# Mutating a minibinder against a Rhodococcus MarR-type protein

The target was an HTH marR-type domain-containing protein from Rhodococcus.

Target sequence: MSPLFPVDGFRVLDSMLTNARRVSRELNTILAEIGLREDSWRTLLALEARPGMLMSDIAEALTVSNATVTRLVNDLVDEGSVYRKPGPDDGRSIVVHLSRQGRQRLARANALIEGRLDFTPIAPSFHTLSR

Starting binder: MSEFYKEFKEKYDRLKELVAEGVTEENRKEIFRLYAEISGFVDKEFAEQHRKIAAGELTDEEEENFEELEEEVDDLMYDLYEKIRDKVDELANQ

A model of the two together, with the target as the first chain:
Amino acid sequence: MSPLFPVDGFRVLDSMLTNARRVSRELNTILAEIGLREDSWRTLLALEARPGMLMSDIAEALTVSNATVTRLVNDLVDEGSVYRKPGPDDGRSIVVHLSRQGRQRLARANALIEGRLDFTPIAPSFHTLSR
Amino acid sequence: MSEFYKEFKEKYDRLKELVAEGVTEENRKEIFRLYAEISGFVDKEFAEQHRKIAAGELTDEEEENFEELEEEVDDLMYDLYEKIRDKVDELANQ
């Protein structure tokens, strides 16, 4: 048996980063067929779960900068997938909503992912080493 | 246009029937692949109609007829998608 816990924390962190990159590559390959990028898809997914999100809520949900969200939302507005609307605070804020076209685009994206994604995450090996 | 709807409805009805027969772990990926194929078939037609609208090649009546068709097809497709998701969620709760 290898030492039980040498760099296990580092291996877990590396595994998470590695698997995230592998999933992202696969997702972007699938989503490219319908002209979506991963971040655009993640934005639509968040809006399906929570109608009417502030730009800052989207930035937090995706863990990206406000500048990135502005570009993502502008692109999605231009293609008709989302729209901006005055918020429930008497219009002091602007919220983003999923449009009908956006719901259809999200449904198609999710169906492509469900039908084609064949991804098994690489598990951290610390369980094998610690046995 | 009406030939498109006839072909769409044939594909849609076949998938709807398959979904009604049951969504299982064995057929789940195939059901989603079939859904995506129908979505692609629809998207190709709608992209062509939108090109014609932008180019001014449709009359106002033809454009209105297309918009009504577009709304109906989108509603049918989203309803079917939700039905598939509901059945998949039932599998997860077993």
């Amino acid at each position: 048996m290898s030492p039980l816990f040498p760099v296990d924390g580092f291996r877990v962190l590396d595994s998470m980063l590695t698997n995230a990159r592998r999933v992202s590559r696969e997702l972007n390959t699938i989503l490219a067929e319908i002209g979506l990028r991963e971040d655009s898809w993640r934005t639509l997914l968040a809006l399906e779960a929570r109608p009417g999100m502030l730009m800052s809520d989207i930035a937090e949900a995706l863990t990206v900068s406000n500048a990135t969200v502005t570009r993502l939302v502008n692109d999605l507005v231009d293609e008709g997938s989302v729209y901006r609307k005055p918020g429930p605070d008497d219009g002091r804020s602007i919220v983003v909503h999923l449009s009908r076209q956006g719901r259809q685009r999200l449904a198609r994206a999710n169906a492509l992912i469900e039908g084609r994604l064949d991804f098994t995450p690489i598990a951290p090996s610390f369980h094998t080493l610690s046995r | 246009m009406s030939e498109f709807y006839k072909e769409f409805k044939e594909k849609y009805d076949r998938l709807k029937e398959l979904v009604a027969e049951g969504v299982t772990e064995e057929n789940r990926k195939e059901i989603f692949r079939l859904y995506a194929e129908i979505s692609g078939f629809v998207d190709k037609e709608f992209a062509e109609q939108h090109r014609k609208i932008a180019a001014g090649e449709l009359t106002d009546e033809e454009e209105e007829n297309f918009e009504e068709l577009e709304e109906e097809v989108d509603d049918l497709m989203y309803d079917l998608y939700e039905k598939i998701r509901d059945k998949v969620d039932e599998l997860a709760n077993q």

All structures and effects on binding described here came from computation, not from experiment.

## Helix 2 and the flanking salt bridges

The first mutant, with leucine in place of binder Gly40 and glutamate in place of Asp43, scored far below its parent, the starting design. Gly40 had grazed target Arg108 and Asp43 had formed a salt bridge with it. No reliable binding mode emerged, perhaps because the larger side chains crowded that arginine.

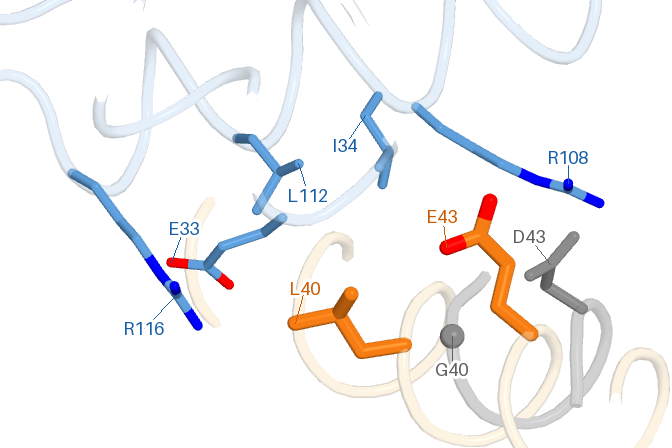
Leucine in place of Gly40 and glutamate in place of Asp43 near target Arg108 and Leu112, with old side chains gray, new ones orange and target residues blue. These views use one predicted model apiece and draw its polar contacts as dashes; a bond that most other predictions lack is treated as absent in the text.

Arginine in place of Phe32, with glutamate in place of Asp75, was expected to reduce affinity sharply. Phe32 had rested against target Ala111 and Glu114, while Asp75 had paired with target Arg100. The mutant could not be placed with confidence; charged arginine may be a poor cover for alanine's methyl group.

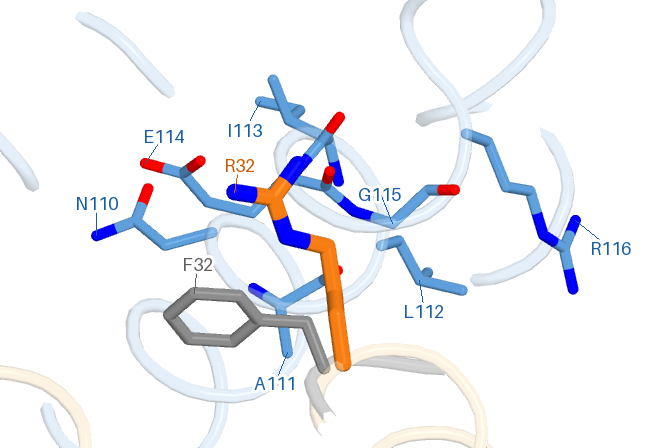
Arginine in place of Phe32, overlaid on the parent's pose near target Ala111 and Glu114.

Predicted affinity was far lower with phenylalanine in place of Arg28 and glutamine in place of both Phe32 and Asp43. Besides the ring at 32, this removed the charges that had paired Arg28 with target Glu114 and Asp43 with target Arg108. Any of these losses could explain why the complex became uncertain.

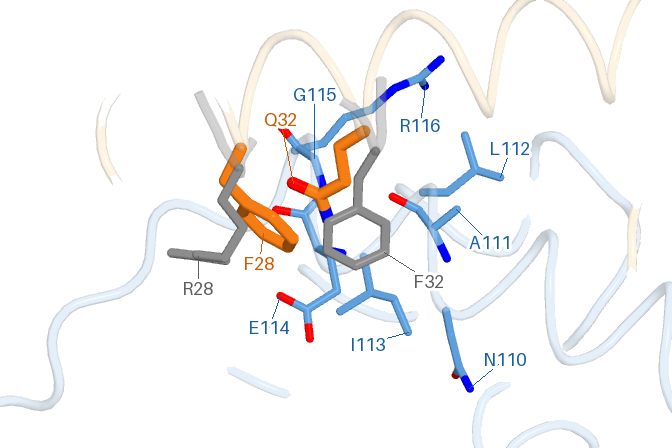
Phenylalanine in place of Arg28 and glutamine in place of Phe32, overlaid on the parent's pose near target Ala111 and Glu114.

Alanine in place of Arg28 and leucine in place of Phe32 also scored far below the parent, without a dependable pose. Alanine could not maintain the salt bridge to target Glu114, and leucine, although hydrophobic, may have covered target Ala111 less well than a flat ring.

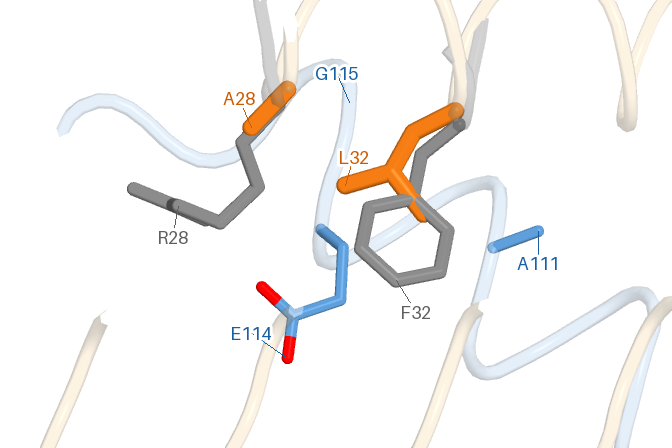
Alanine in place of Arg28 and leucine in place of Phe32, overlaid on the parent's pose beside target Ala111 and Glu114.

## Around target Arg100 and Gln104

Lysine in place of Leu18, with leucine in place of Asp74, was expected to enhance affinity, and this mutant became the parent. Position 18 had no lasting target contact either way. Asp74 had touched target Gln104 and hydrogen-bonded to it through the binder backbone; Leu74 lay against both Gln104 and target Arg100, plausibly suiting their hydrocarbon stems. Binder Tyr35 gained a hydrogen bond to Gln104, while binder Tyr78 lost contact with it.

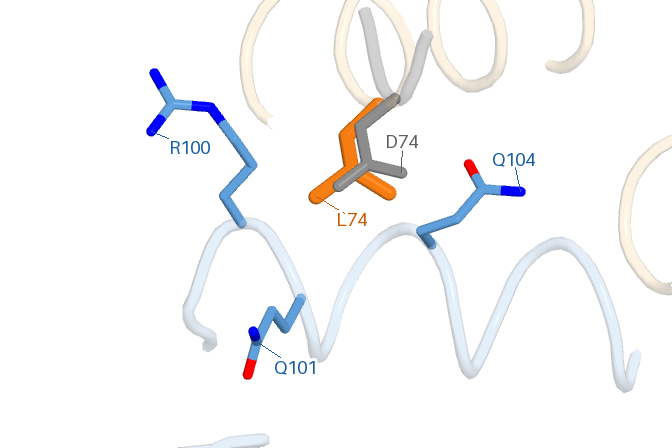
Leucine in place of Asp74, with target Arg100, Gln101 and Gln104.

With leucine in place of Tyr35 and lysine in place of Glu71, predicted affinity was much lower. Tyr35 had bonded to target Gln104 and covered target Ala107 and Ala111, and Glu71 had leaned on target Arg100. No convincing complex formed, possibly because leucine lacked the ring and hydroxyl, or because lysine repelled the arginine.

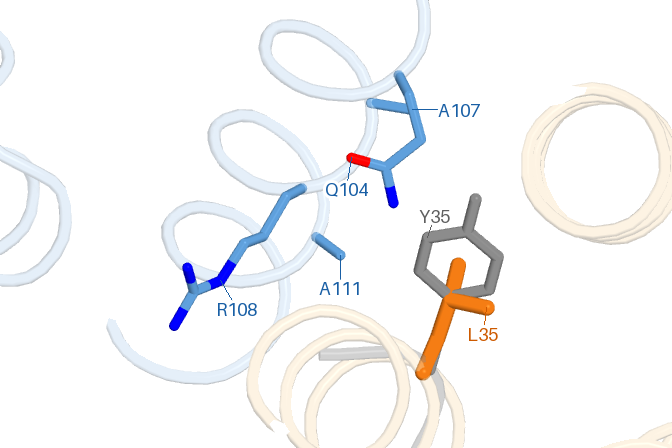
Leucine in place of Tyr35, with target Gln104, Ala107 and Ala111.

A mutant carrying lysine in place of Glu70 and methionine in place of Leu74 was expected to be a far weaker binder. Glu70 had only brushed target Gln101, whereas Leu74 had sat against target Arg100 and Gln104. The pose became uncertain, with added positive charge near Arg100 and methionine's flexibility both possible causes.

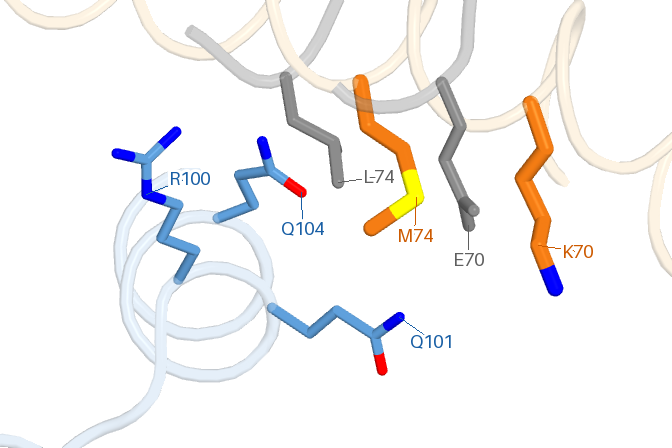
Lysine in place of Glu70 and methionine in place of Leu74, near target Arg100, Gln101 and Gln104.

## The stretch from target Ala111 to Leu117

Valine in place of Ala36 and isoleucine in place of Met77 scored below the parent. Val36 kept alanine's contacts with target Ala111 and Leu112, and Ile77 met target Gln104 more fully. However, binder Arg33 and Asp43 lost packing against target Gly115 and Arg108, respectively, and binder Arg85 switched its salt bridge from target Glu48 to Glu114. The branched side chains may have shifted the helices.

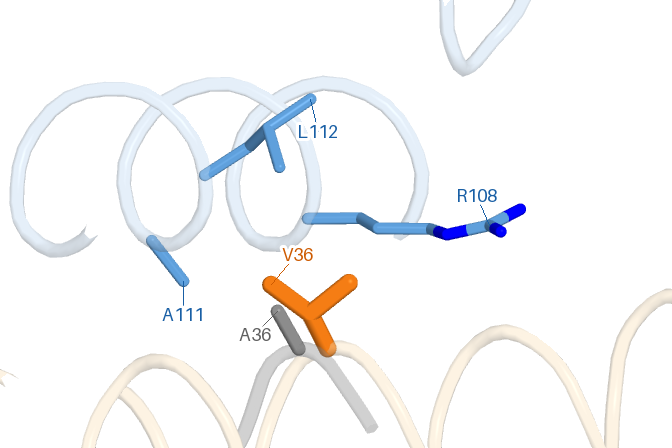
Valine in place of Ala36, with target Arg108, Ala111 and Leu112.

Glutamine in place of Lys29, together with arginine in place of Phe32, was expected to reduce affinity greatly. Lys29 had touched target Gly115 and hydrogen-bonded to the target backbone at Glu114 and Leu117. As in the earlier mutants lacking a ring at 32, no trustworthy pose remained, so the cost of changing Lys29 was unclear.

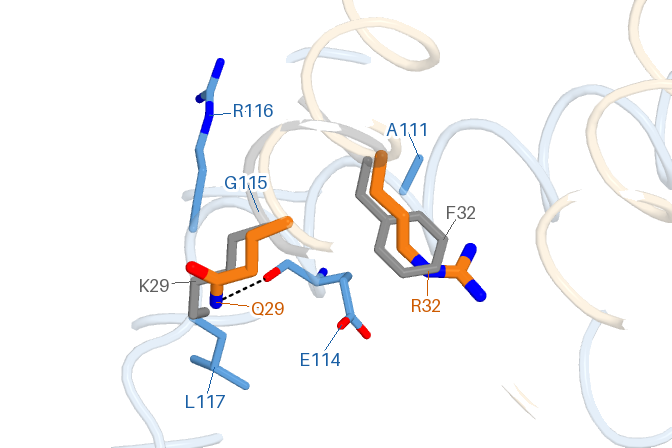
Glutamine in place of Lys29 and arginine in place of Phe32, near target Ala111, Glu114 and Leu117.

## The binder's aromatic rings and acidic patch

Threonine in place of Ser39 and phenylalanine in place of Tyr78 gave a far lower predicted affinity. Ser39 had rested on target Arg108, and Tyr78 had hydrogen-bonded to target Glu48 while contacting target Arg103 and Ala107. The missing hydroxyl or threonine's extra methyl might explain why the binder found no clear placement.

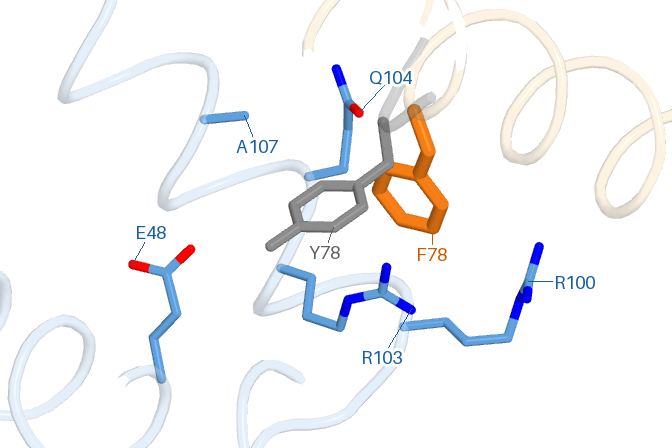
Phenylalanine in place of Tyr78, with target Glu48, Arg103 and Ala107.

The mutant with aspartate in place of Glu70, glutamine in place of Glu71 and serine in place of Asp75 scored far below the parent. Gln71 still touched target Arg100, but Asp70 and Ser75 made no persistent contact, and binder Arg85 again traded target Glu48 for Glu114. Losing Asp75's salt bridges to target Arg100 and Arg103 seemed the likeliest cause.

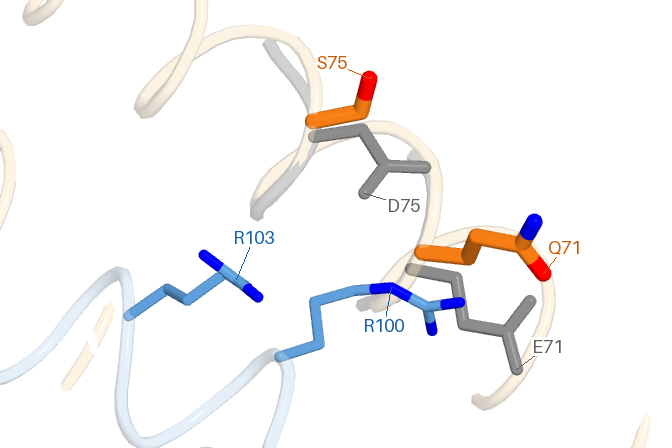
Glutamine in place of Glu71 and serine in place of Asp75, beside target Arg100 and Arg103.

With glutamate in place of Lys16 and tryptophan in place of Phe32, predicted affinity was higher, and both mutations were carried forward. Position 16 did not consistently reach the target. Trp32 kept the contacts with target Ala111 and Glu114, perhaps covering them better with its broader ring. Binder Met77 gained contact with target Gln104, while binder Ala36 lost contact with target Ala111.

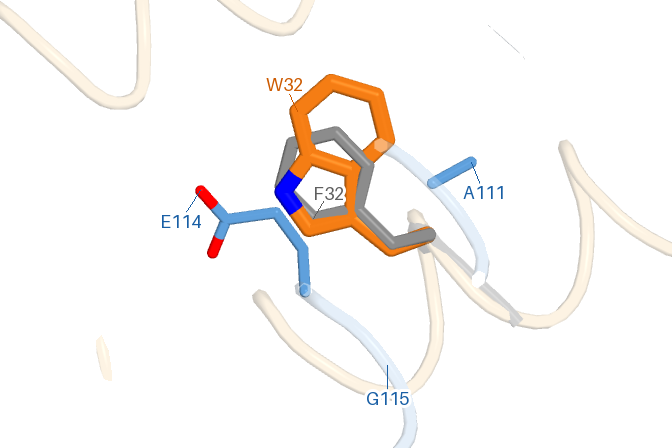
Tryptophan in place of Phe32, with target Ala111, Glu114 and Gly115.

Tyrosine in place of Trp32 and phenylalanine in place of Tyr78 were expected to make a much weaker binder. Tyr32 retained tryptophan's partners. Phe78 lay against target Arg103 and Gln104 but could not hydrogen-bond to target Glu48, and target Arg100 lost its salt bridge to binder Glu71 and its packing with Glu71 and Asp75. Both Phe78 mutants had now fared poorly, suggesting that the hydroxyl mattered, although neither isolated it.

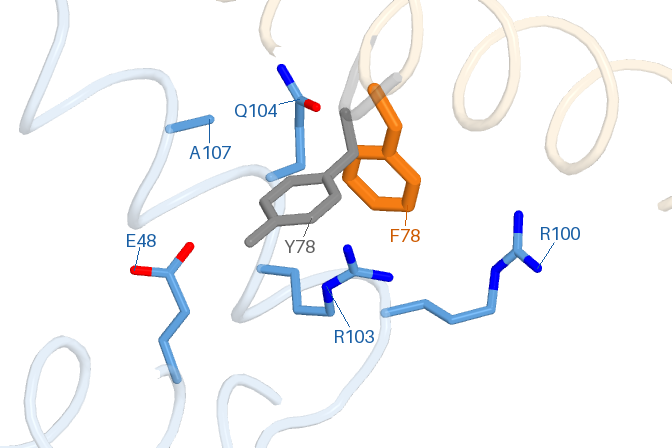
Phenylalanine in place of Tyr78, near target Glu48, Arg103 and Gln104.

## Target Arg108, Gln104 and Asn110

Alanine in place of Ser39, lysine in place of the binder's own Glu48 and glutamine in place of Glu82 scored above the parent, and all three were kept. Only position 39 steadily contacted the target. Alanine stayed against target Arg108 but gave up serine's hydrogen bond to target Gln104, which also lost binder Tyr35 and Met77 as partners and bonded to binder Asp43 instead. Binder Ala36 regained target Ala111, while Tyr78 left target Ala107. These mixed exchanges did not clearly explain the gain.

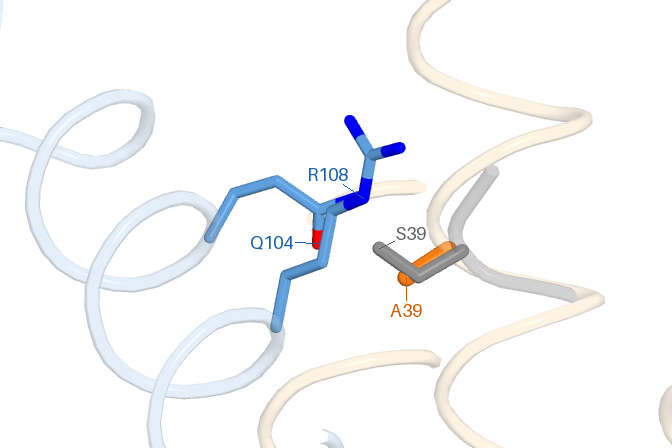
Alanine in place of Ser39, with target Gln104 and Arg108.

Predicted affinity was far lower with tyrosine in place of Gly40, glutamine in place of Met77 and valine in place of Tyr81. Gly40 and Met77 had only skimmed the target, but Tyr81 had covered target Ala107 and Asn110 and hydrogen-bonded to the latter. Valine's short reach or crowding at 40 could account for the lack of a credible complex.

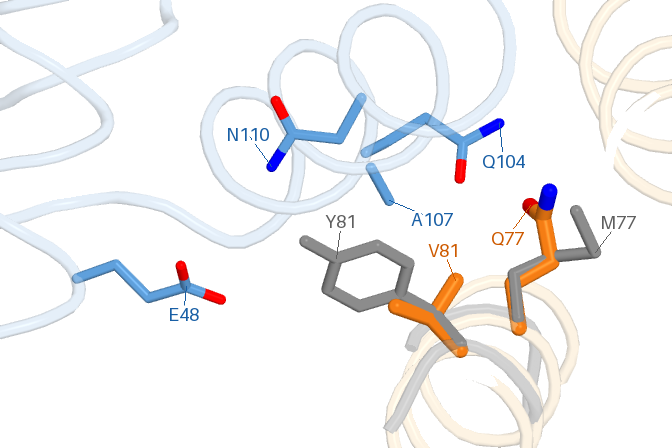
Glutamine in place of Met77 and valine in place of Tyr81, overlaid on the parent's pose near target Gln104, Ala107 and Asn110.

Tyrosine in place of Leu74, phenylalanine in place of Asp75 and histidine in place of Arg85 were expected to reduce affinity steeply. Tyr74 added contact with target Gln101, although binder Glu70 lost its hydrogen bond there. Phe75 and His85 no longer engaged the target, and the lost salt bridges to target Arg100 and Glu48 probably outweighed any extra packing.

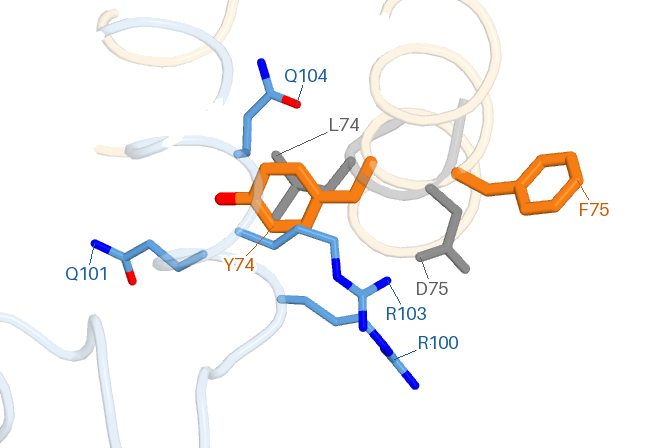
Tyrosine in place of Leu74 and phenylalanine in place of Asp75, near target Arg100, Gln101 and Gln104.

Phenylalanine in place of Tyr12 and leucine in place of Asp43 scored far below the parent, leaving the binding mode unresolved. Tyr12 had made no stable target contact, so suspicion fell on losing Asp43's hydrogen bond to target Gln104 and salt bridge to target Arg108.

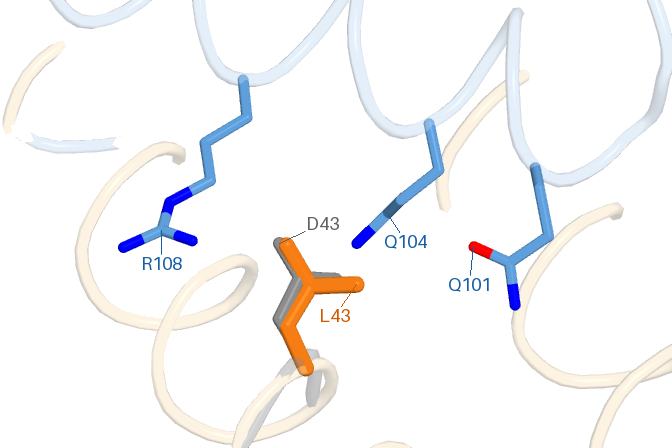
Leucine in place of Asp43, overlaid on the parent's pose beside target Gln104 and Arg108.

## The whole interface

The best design carried Glu16, Lys18, Trp32, Ala39, Lys48, Leu74 and Gln82. It scored far above the start, with a confidently predicted interface.

Final binder: MSEFYKEFKEKYDRLEEKVAEGVTEENRKEIWRLYAEIAGFVDKEFAKQHRKIAAGELTDEEEENFEELEEEVLDLMYDLYQKIRDKVDELANQ

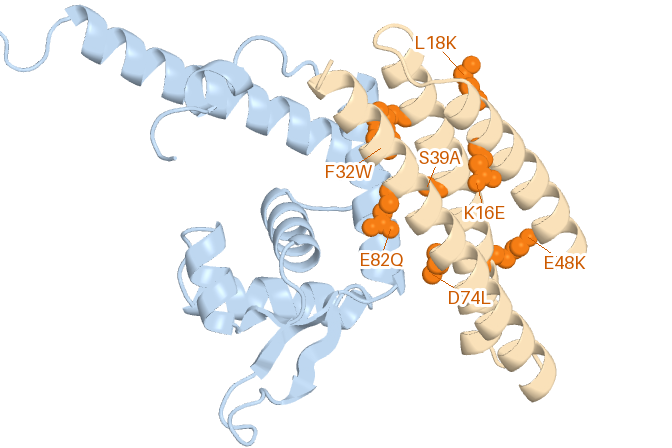
The final complex, with the target pale blue, the binder pale orange and side chains that differ from the start as orange spheres.

On binder helix 2, the predictions favored a large aromatic at 32, preferably tryptophan, over target Ala111 and Glu114, and tyrosine at 35 over target Ala107 and Ala111. Small residues suited 36, 39 and 40. On helix 3, they favored leucine at 74 against target Arg100 and Gln104, with tyrosines at 78 and 81 hydrogen-bonding to target Glu48 and Asn110.

Around this core they favored complementary charges: binder Asp43 for target Arg108, Glu71 and Asp75 for target Arg100, Arg28 for target Glu114, and Arg85 for target Glu48.

The changes to avoid were removing those charges, losing the rings at 32, 35 or 81 or the hydroxyl at 78, and adding bulk beside target Arg108. Every mutant combined several mutations, so each preference remained an inference about predicted binding.